The target is a septal ring lytic transglycosylase RlpA family protein.

Target sequence: MLGVSCKPRQHTAPSMPDIGSLGNEVGHAIIIPAILHGLTTASGEKYDSTRYTGAHKSLPFGTKVLVTHTLNGKTVTVKIIDRGLVGSGQVIALSKAAAMKLDTNKIISMPVRVRYQE

Starting nanobody, numbered sequentially along the chain: QVQLVESGGGLVQAGDSLRLSCAASGRTFKGYWMGWFRQAPGKERERVASIRIDINRTDYADSVKGRFTISRDNAKRTLYLQMNTLKPEDTAVYYCAALIRSAGLYWGQGTQVTVSS

Computed backbone of the complex, before any changes:
């Protein structure tokens, strides 16, 4: 019947693969090389490869996010301080220290879930 | 495939200028970050100058501020380092580097700059 498809629940938009709630993204993380230590990021903070920080396309700077490696379950909480570095299929770029917390092998990218924590 | 090829090095006298070039192929010139590093004999490789393309920010080592200028020419897919007022302590092999979105930091093979007093 025609009228049933007009419900305006479109925001809970399950078309997104997120199951948790708002602020839940799944994709790949990439690692910011340690040799970039000391460079000024988009927030104006300098990248410190020994701290738990990340880059995200749109989250406000200062946002704390929980990053979970989806294959091994390990987690790290990072502060968003930068933009850029990520492309298609990539949801976050992680500091070297944060990446090492999730996987100590030589890795180019890893499958992750990102959830907001404040 | 990512390729970076440096050129423009040579032997010069203190006070001279040189312009280094780094020809980039593939998507490296469309990357987020490119830079110049140098390594003098017996020393660690150090960052000299870099550009974050996505936020239009350049950074310089204190030892070269005011003397060196990084720039790029998108049409020629080339990164430059203009080095003015060269000093003997600028003697080093200079390397071009680029960071691309798939988390790679790629290097050229380097070009020698020698500054005699």
């Amino acid at each position: 019947m025609l009228g049933v498809s007009c419900k305006p629940r479109q925001h809970t938009a399950p078309s997104m693969p997120d199951i948790g709630s708002l602020g839940n993204e799944v994709g790949h993380a990439i690692i910011i090389p340690a040799i970039l230590h000391g460079l000024t990021t988009a927030s104006g903070e300098k990248y410190d490869s020994t701290r738990y920080t990340g880059a995200h396309k749109s989250l406000p700077f200062g946002t704390k996010v929980l990053v979970t490696h989806t294959l091994n379950g390990k987690t790290v909480t990072v502060k968003i301080i930068d933009r850029g570095l990520v492309g298609s299929g990539q949801v976050i770029a992680l500091s070297k220290a944060a990446a090492m917390k999730l996987d100590t092998n030589k890795i180019i990218s890893m499958p992750v879930r990102v959830r907001y924590q404040e | 495939q990512v390729q970076l090829v440096e050129s423009g090095g040579g032997l010069v006298q203190a006070g001279d200028s040189l312009r280094l070039s780094c020809a980039a192929s593939g998507r490296t010139f469309k990357g987020y970050w490119m830079g110049w590093f140098r390594q003098a004999p017996g020393k660690e490789r150090e960052r000299v100058a870099s550009i974050r393309i996505d936020i239009n920010r350049t950074d310089y080592a204190d030892s070269v501020k005011g003397r060196f200028t990084i720039s790029r020419d998108n049409a020629k897919r080339t990164l430059y380092l203009q080095m003015n007022t060269l000093k003997p302590e600028d003697t080093a092999v200079y390397y071009c580097a680029a960071l691309i979105r798939s988390a790679g930091l790629y290097w050229g093979q380097g070009t020698q700059v020698t500054v005699s007093s």

All structures and effects on binding described here are inferred by computation rather than measured.

The first trial combines R52S in CDR2 with L105I in CDR3. The binder's Arg52 forms a salt bridge with target Asp82 and a hydrogen bond to the backbone of target Arg83, while its Leu105 rests against target Ile35. The pair is predicted to be strongly deleterious, and the starting design remains the parent sequence. No reliable bound arrangement emerges. Serine has neither the charge nor the reach of arginine, making it the likelier cause, although the mutations are not tested separately.

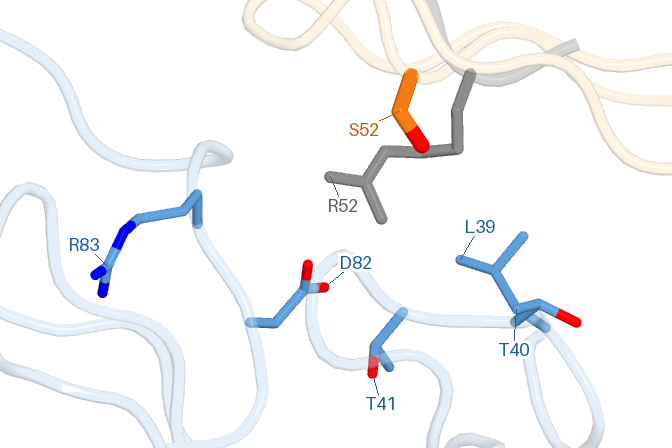
R52S beside target Leu39, Thr40, Asp82 and Arg83, with the old side chain gray, the new one orange and target residues blue. Only one of the repeated predictions is pictured each time, with dashes for its possible hydrogen bonds; the discussion ignores those that don't recur across predictions.

Trial 2 makes L99V in CDR3, where leucine contacts target Pro33 and Leu85. The mutation is predicted to be beneficial and enters the parent sequence. Valine retains only Pro33, but binder Ser102 gains a backbone-to-backbone hydrogen bond with target Leu85. Binder Tyr32 also gains hydrogen bonds to target Asp82 and the Arg83 backbone, while binder Arg52 loses its bond to that backbone. The smaller side chain may let neighbouring loops settle against the target.

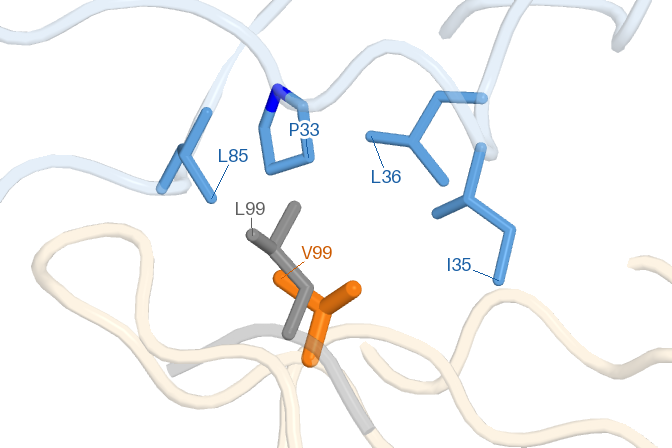
L99V with target Pro33, Ile35, Leu36 and Leu85.

In trial 3, R52D reverses the charge of the binder residue paired with target Asp82. The predicted effect is severely deleterious. The variant cannot be placed on the target with confidence, plausibly because an attraction to Asp82 has become a repulsion.

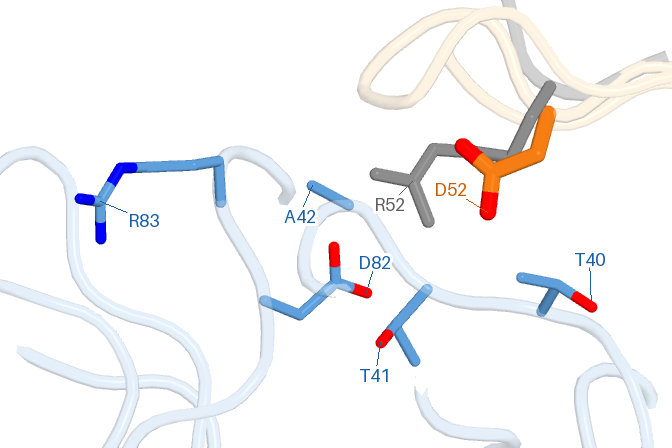
R52D laid onto the earlier design's pose, near target Thr40, Asp82 and Arg83.

Trial 4 pairs D54T in CDR2 with L105P. Binder Asp54 only grazes target Arg83, and binder Leu105 lies against target Ile35. Together they are predicted to be deleterious, and neither is kept. Threonine meets target Gly84, proline preserves the Ile35 contact, and binder Arg52 regains its backbone bond. However, the hydrogen bonds recently acquired by binder Tyr32 and Ser102 disappear, which may outweigh those gains.

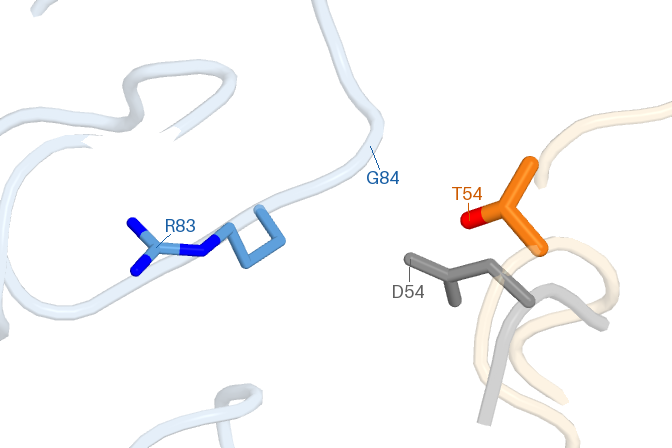
D54T beside target Arg83 and Gly84.

Trial 5 introduces R52K and I55A in CDR2, replacing the partner of target Asp82 and an isoleucine that touches target Ala42. This combination is predicted to be highly deleterious, and it yields no credible complex. Lysine conserves the charge but lacks the flat guanidinium group with which arginine grips a carboxylate. Either that difference or the loss of nonpolar bulk at position 55 could be responsible.

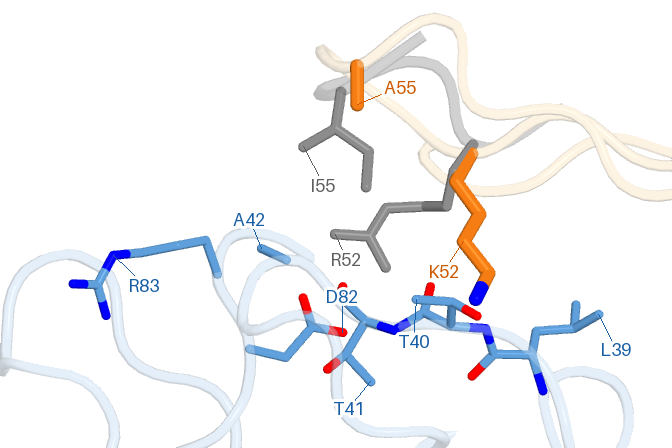
R52K and I55A superimposed on the earlier design's pose, with target Ala42, Asp82 and Arg83.

The mutations of trial 6, I55T and V99F, alter residues in contact with target Ala42 and Pro33, respectively. A strongly deleterious effect is predicted. Threonine holds no stable contact, whereas phenylalanine spreads across target Pro33, Leu36 and Leu85. Despite further gains elsewhere, binder Tyr32 and Ser102 lose their bonds to the target backbone, and binder Trp33 leaves target Ile35. The large ring may wedge the surfaces apart, though the loss at position 55 could matter as much.

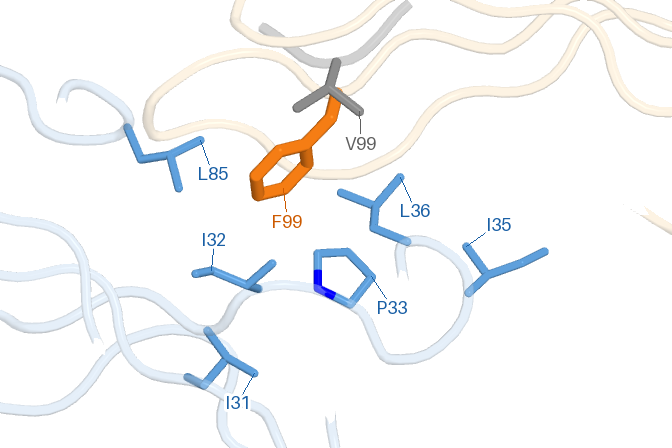
V99F among target Pro33, Ile35, Leu36 and Leu85.

Trial 7 tests S50K at a CDR2 serine that lightly brushes target Leu39. Lysine here is predicted to be severely deleterious. No dependable binding mode is found, perhaps because a long, charged side chain cannot be accommodated beside this nonpolar patch.

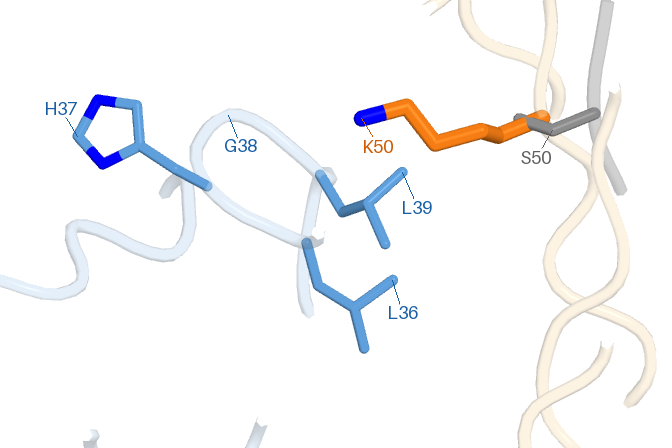
S50K near target Leu36, His37, Gly38 and Leu39.

With R52N, trial 8 replaces the binder's salt bridge partner for target Asp82 with a neutral amide. The mutation is predicted to be strongly deleterious and leaves the binder's placement uncertain. Asparagine can donate hydrogen bonds, but that ability seems insufficient without the length and charge of arginine.

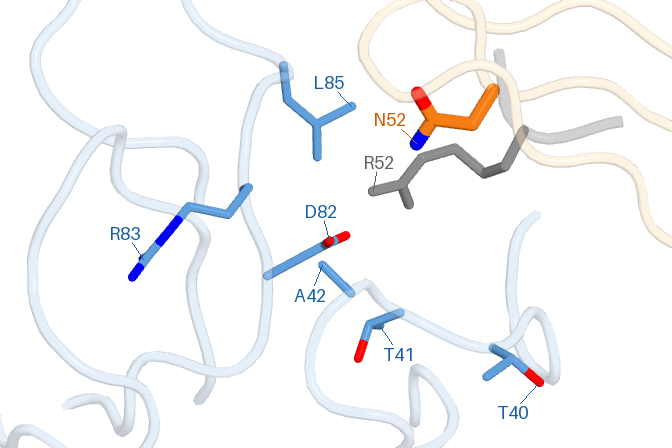
R52N with target Thr40, Asp82, Arg83 and Leu85.

Trial 9 joins Y32H in CDR1 to D54I. Binder Tyr32 touches target Leu36, Gly84 and Leu85 and hydrogen bonds to Asp82 and the Arg83 backbone, while binder Asp54 scarcely reaches Arg83. The prediction is highly deleterious, with no well-defined complex. Histidine probably cannot reach the partners of the tyrosine hydroxyl, although removing the aspartate may also contribute.

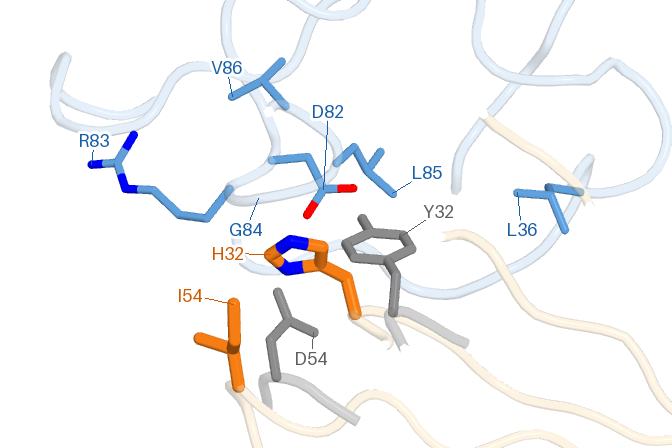
Y32H and D54I with target Leu36, Asp82, Arg83, Gly84 and Leu85.

Trial 10 makes D54Y and R57S in CDR2. The aspartate lies at the edge of target Arg83, and the arginine both rests on and hydrogen bonds to target Thr40. These mutations are predicted to be strongly deleterious. The new tyrosine reaches target Gly84, but serine has no lasting contact. Binder Tyr32 loses its hydrogen bonds and binder Trp33 loses target Ile35, suggesting a disturbance that extends beyond the mutated loop.

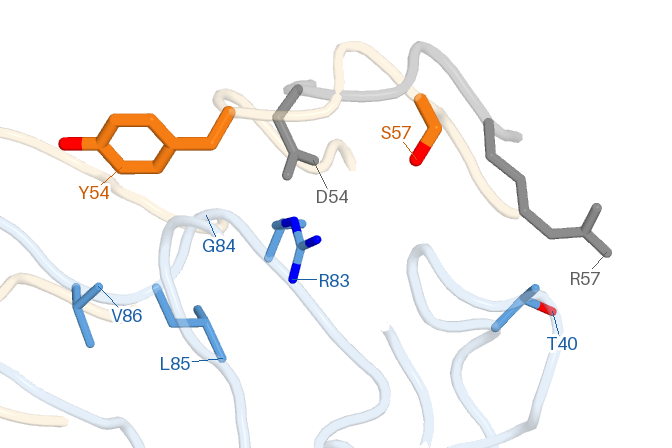
D54Y and R57S with target Thr40, Arg83 and Gly84.

In trial 11, D54R alone replaces the aspartate that skims target Arg83. It is predicted to be severely deleterious, and no convincing bound structure results. Placing a positive charge near the target's arginine may turn a favorable electrostatic relationship into a repulsive one.

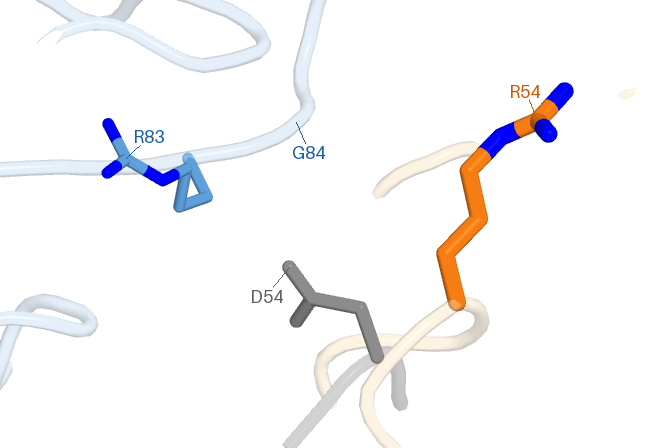
D54R beside target Arg83 and Gly84.

Trial 12 combines R57K with L105V, changing the arginine bonded to target Thr40 and the leucine lying on target Ile35. The pair is predicted to be beneficial, and both join L99V in the parent sequence. Lysine stays against Thr40 without the hydrogen bond, and Val105 shifts to target Pro33, which binder Val99 releases. Binder Arg101 gains contact with target Leu85. A better fit of CDR3 is a plausible explanation, but neither mutation can be credited alone.

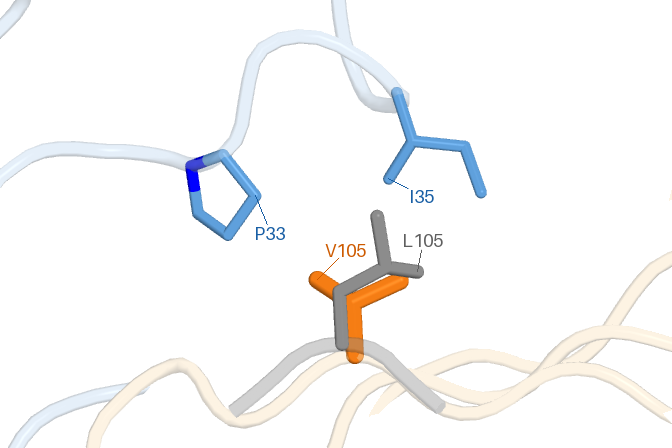
L105V with target Pro33 and Ile35.

Trial 13 introduces N56D in CDR2 and R101S in CDR3. Binder Asn56 has no persistent contact, whereas binder Arg101 leans on target Leu85. A deleterious effect is predicted. The aspartate likewise finds no partner, and serine only brushes Leu85. Binder Val99 and Val105 gain nonpolar contacts, but these may not compensate for the bonds to the target backbone lost by binder Tyr32 and Ser102.

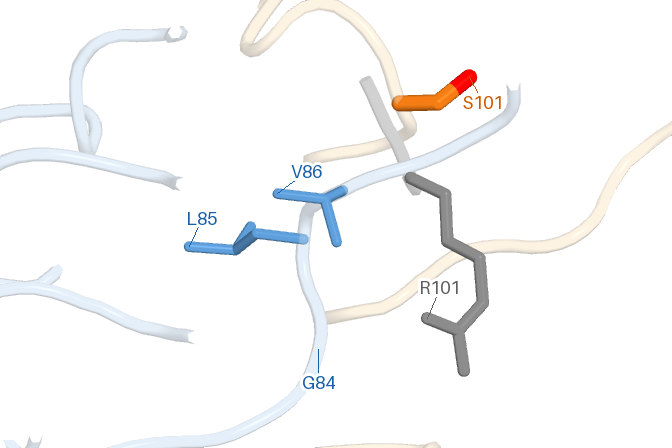
R101S near target Gly84, Leu85 and Val86.

Trial 14 applies R101S by itself, again shortening the side chain next to target Leu85. The single mutation is predicted to be deleterious, so N56D is not needed for a penalty. Serine keeps the Leu85 contact here and binder Val105 adds target Ile35, yet binder Tyr32 again loses its bond to the target Arg83 backbone. Arginine may support that neighbouring geometry indirectly.

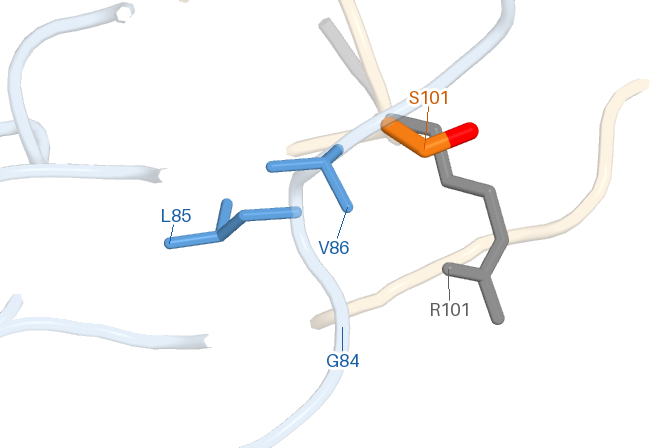
R101S with target Gly84, Leu85 and Val86.

Trial 15 pairs Y32L with A103V. The tyrosine contributes packing and hydrogen bonds along the target's Asp82 to Leu85 loop, and the CDR3 alanine sits against target Pro33. The combination is predicted to be deleterious. Leucine still touches target Gly84 and Leu85, but its side chain cannot hydrogen bond, and valine has no steady contact. Binder Arg47 loses its bond to the target His37 backbone, although binder Arg52 and Val105 gain contacts. The missing hydroxyl and the added bulk at position 103 are both possible causes.

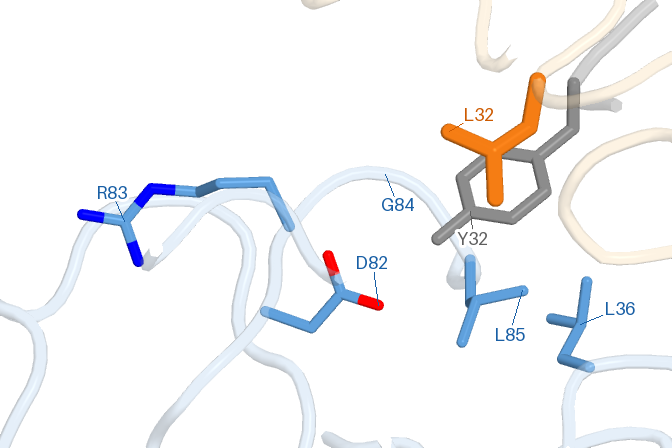
Y32L with target Leu36, Asp82, Arg83, Gly84 and Leu85.

In trial 16, K57V and D59Y replace charged CDR2 residues lying against target Thr40 and Leu39, respectively. They are predicted to be beneficial and are carried into the parent sequence. Valine only grazes Thr40, while tyrosine maintains the Leu39 contact. Binder Val99 recovers target Pro33 as binder Arg101 loosens from target Leu85. An aromatic ring probably suits the nonpolar Leu39 better than a carboxylate does, though its effect is not separated from that of K57V.

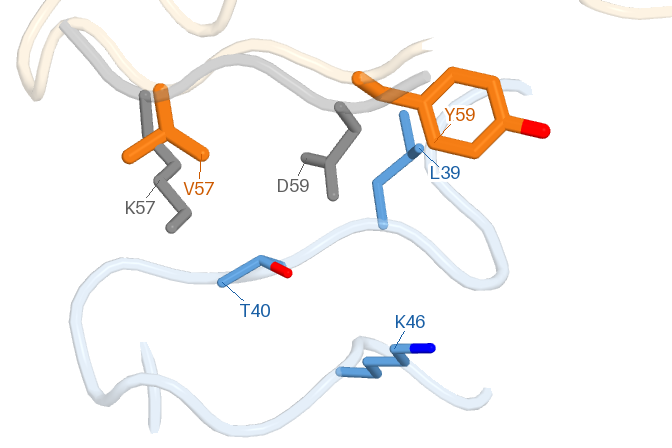
D59Y and K57V with target Leu39, Thr40 and Lys46.

Trial 17 makes R101Y, at an arginine now only marginally in touch with target Leu85 and Val86. The substitution is predicted to be deleterious. Tyrosine lies against target Gly84 and Leu85, and binder Val99 adds target Ile35, so the contacts do not explain the result.

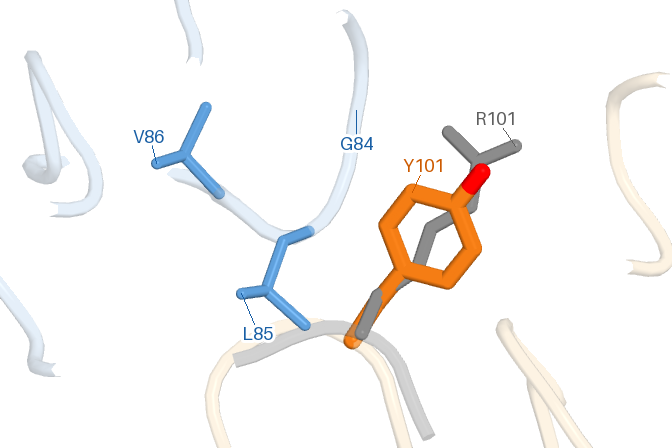
R101Y beside target Gly84, Leu85 and Val86.

Trial 18 tests D54T alone, where the aspartate makes glancing contact with target Arg83 and Gly84. The predicted outcome is deleterious. Threonine has no stable partner, and binder Tyr32 loses its bond to the target Arg83 backbone, despite new contacts elsewhere with target Leu36, Thr40 and Val86. As with the other replacements here, the missing negative charge may matter, either for attraction to Arg83 or for the shape of CDR2.

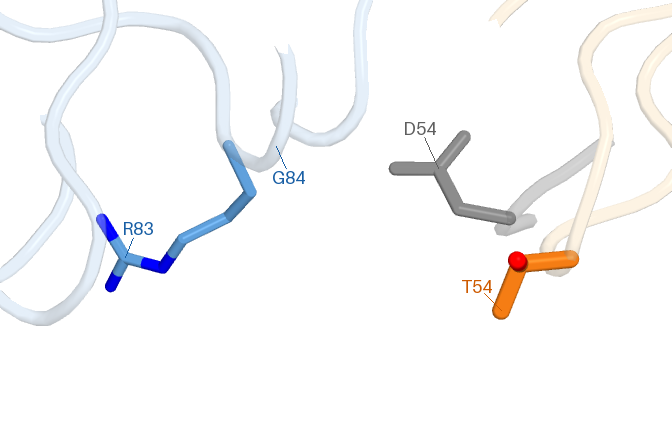
D54T with target Arg83 and Gly84.

Trial 19 combines V99T and R101Q in CDR3, where valine contacts target Pro33 and arginine skims target Leu85 and Val86. The pair is predicted to be strongly deleterious. Threonine retains Pro33 and glutamine meets Leu85, while target Ile35 gains binder Val105 but loses the binder's framework Trp107. A hydroxyl in nonpolar surroundings may be costly, but these modest changes do not readily account for so large an effect.

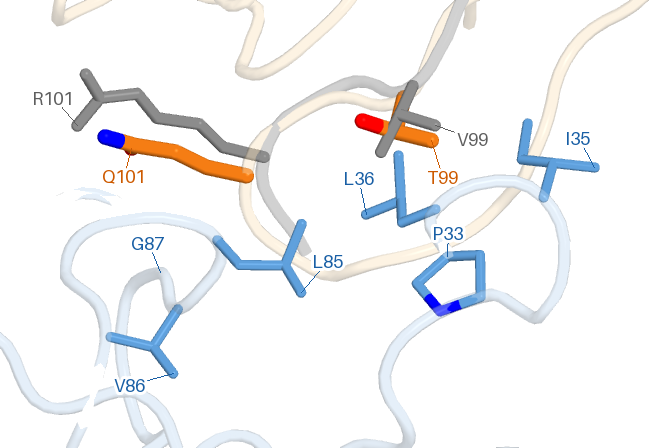
V99T and R101Q with target Pro33, Ile35, Leu85 and Val86.

The best design is that of trial 16, carrying K57V, D59Y, L99V and L105V. Its interface is modelled with confidence, and its predicted binding is far better than that of the starting nanobody.

Final sequence: QVQLVESGGGLVQAGDSLRLSCAASGRTFKGYWMGWFRQAPGKERERVASIRIDINVTYYADSVKGRFTISRDNAKRTLYLQMNTLKPEDTAVYYCAAVIRSAGVYWGQGTQVTVSS

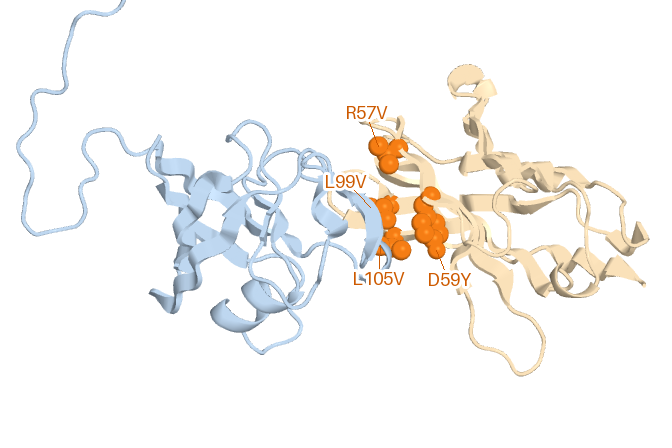
The final complex, with the target pale blue, the binder pale orange and side chains that differ from the start shown as orange spheres.

The predictions favor a binder that joins precise polar contacts to a closely fitted nonpolar surface. Against the target's Asp82 to Leu85 loop, they favor Arg52 for its salt bridge, Tyr32 for its ring and hydroxyl, and a CDR3 conformation that lets Ser102 bond to the target backbone. Binder Asp54 and Arg101 are also worth retaining despite their faint contacts, since every replacement tried, alone or in a pair, is predicted to be deleterious.

On the nonpolar side, the modelled binder covers target Ile35, Leu36 and Leu39 with Trp33 and the framework residues Phe37, Arg47 and Trp107, with Arg47 also bonding to the target backbone. Around target Pro33, the predictions favor compact nonpolar side chains, most clearly Val99 and, on evidence from paired mutations, Ala103 and Val105. Similarly qualified evidence supports binder Ile55 against target Ala42, and binder Tyr59, together with Val57, near target Leu39. The predictions argue against introducing positive charge at binder positions 50 or 54, replacing Arg52 and, less certainly, making position 99 bulky or polar. Extra contacts appear to be a poor exchange for the hydrogen bonds made by binder Tyr32 and Ser102.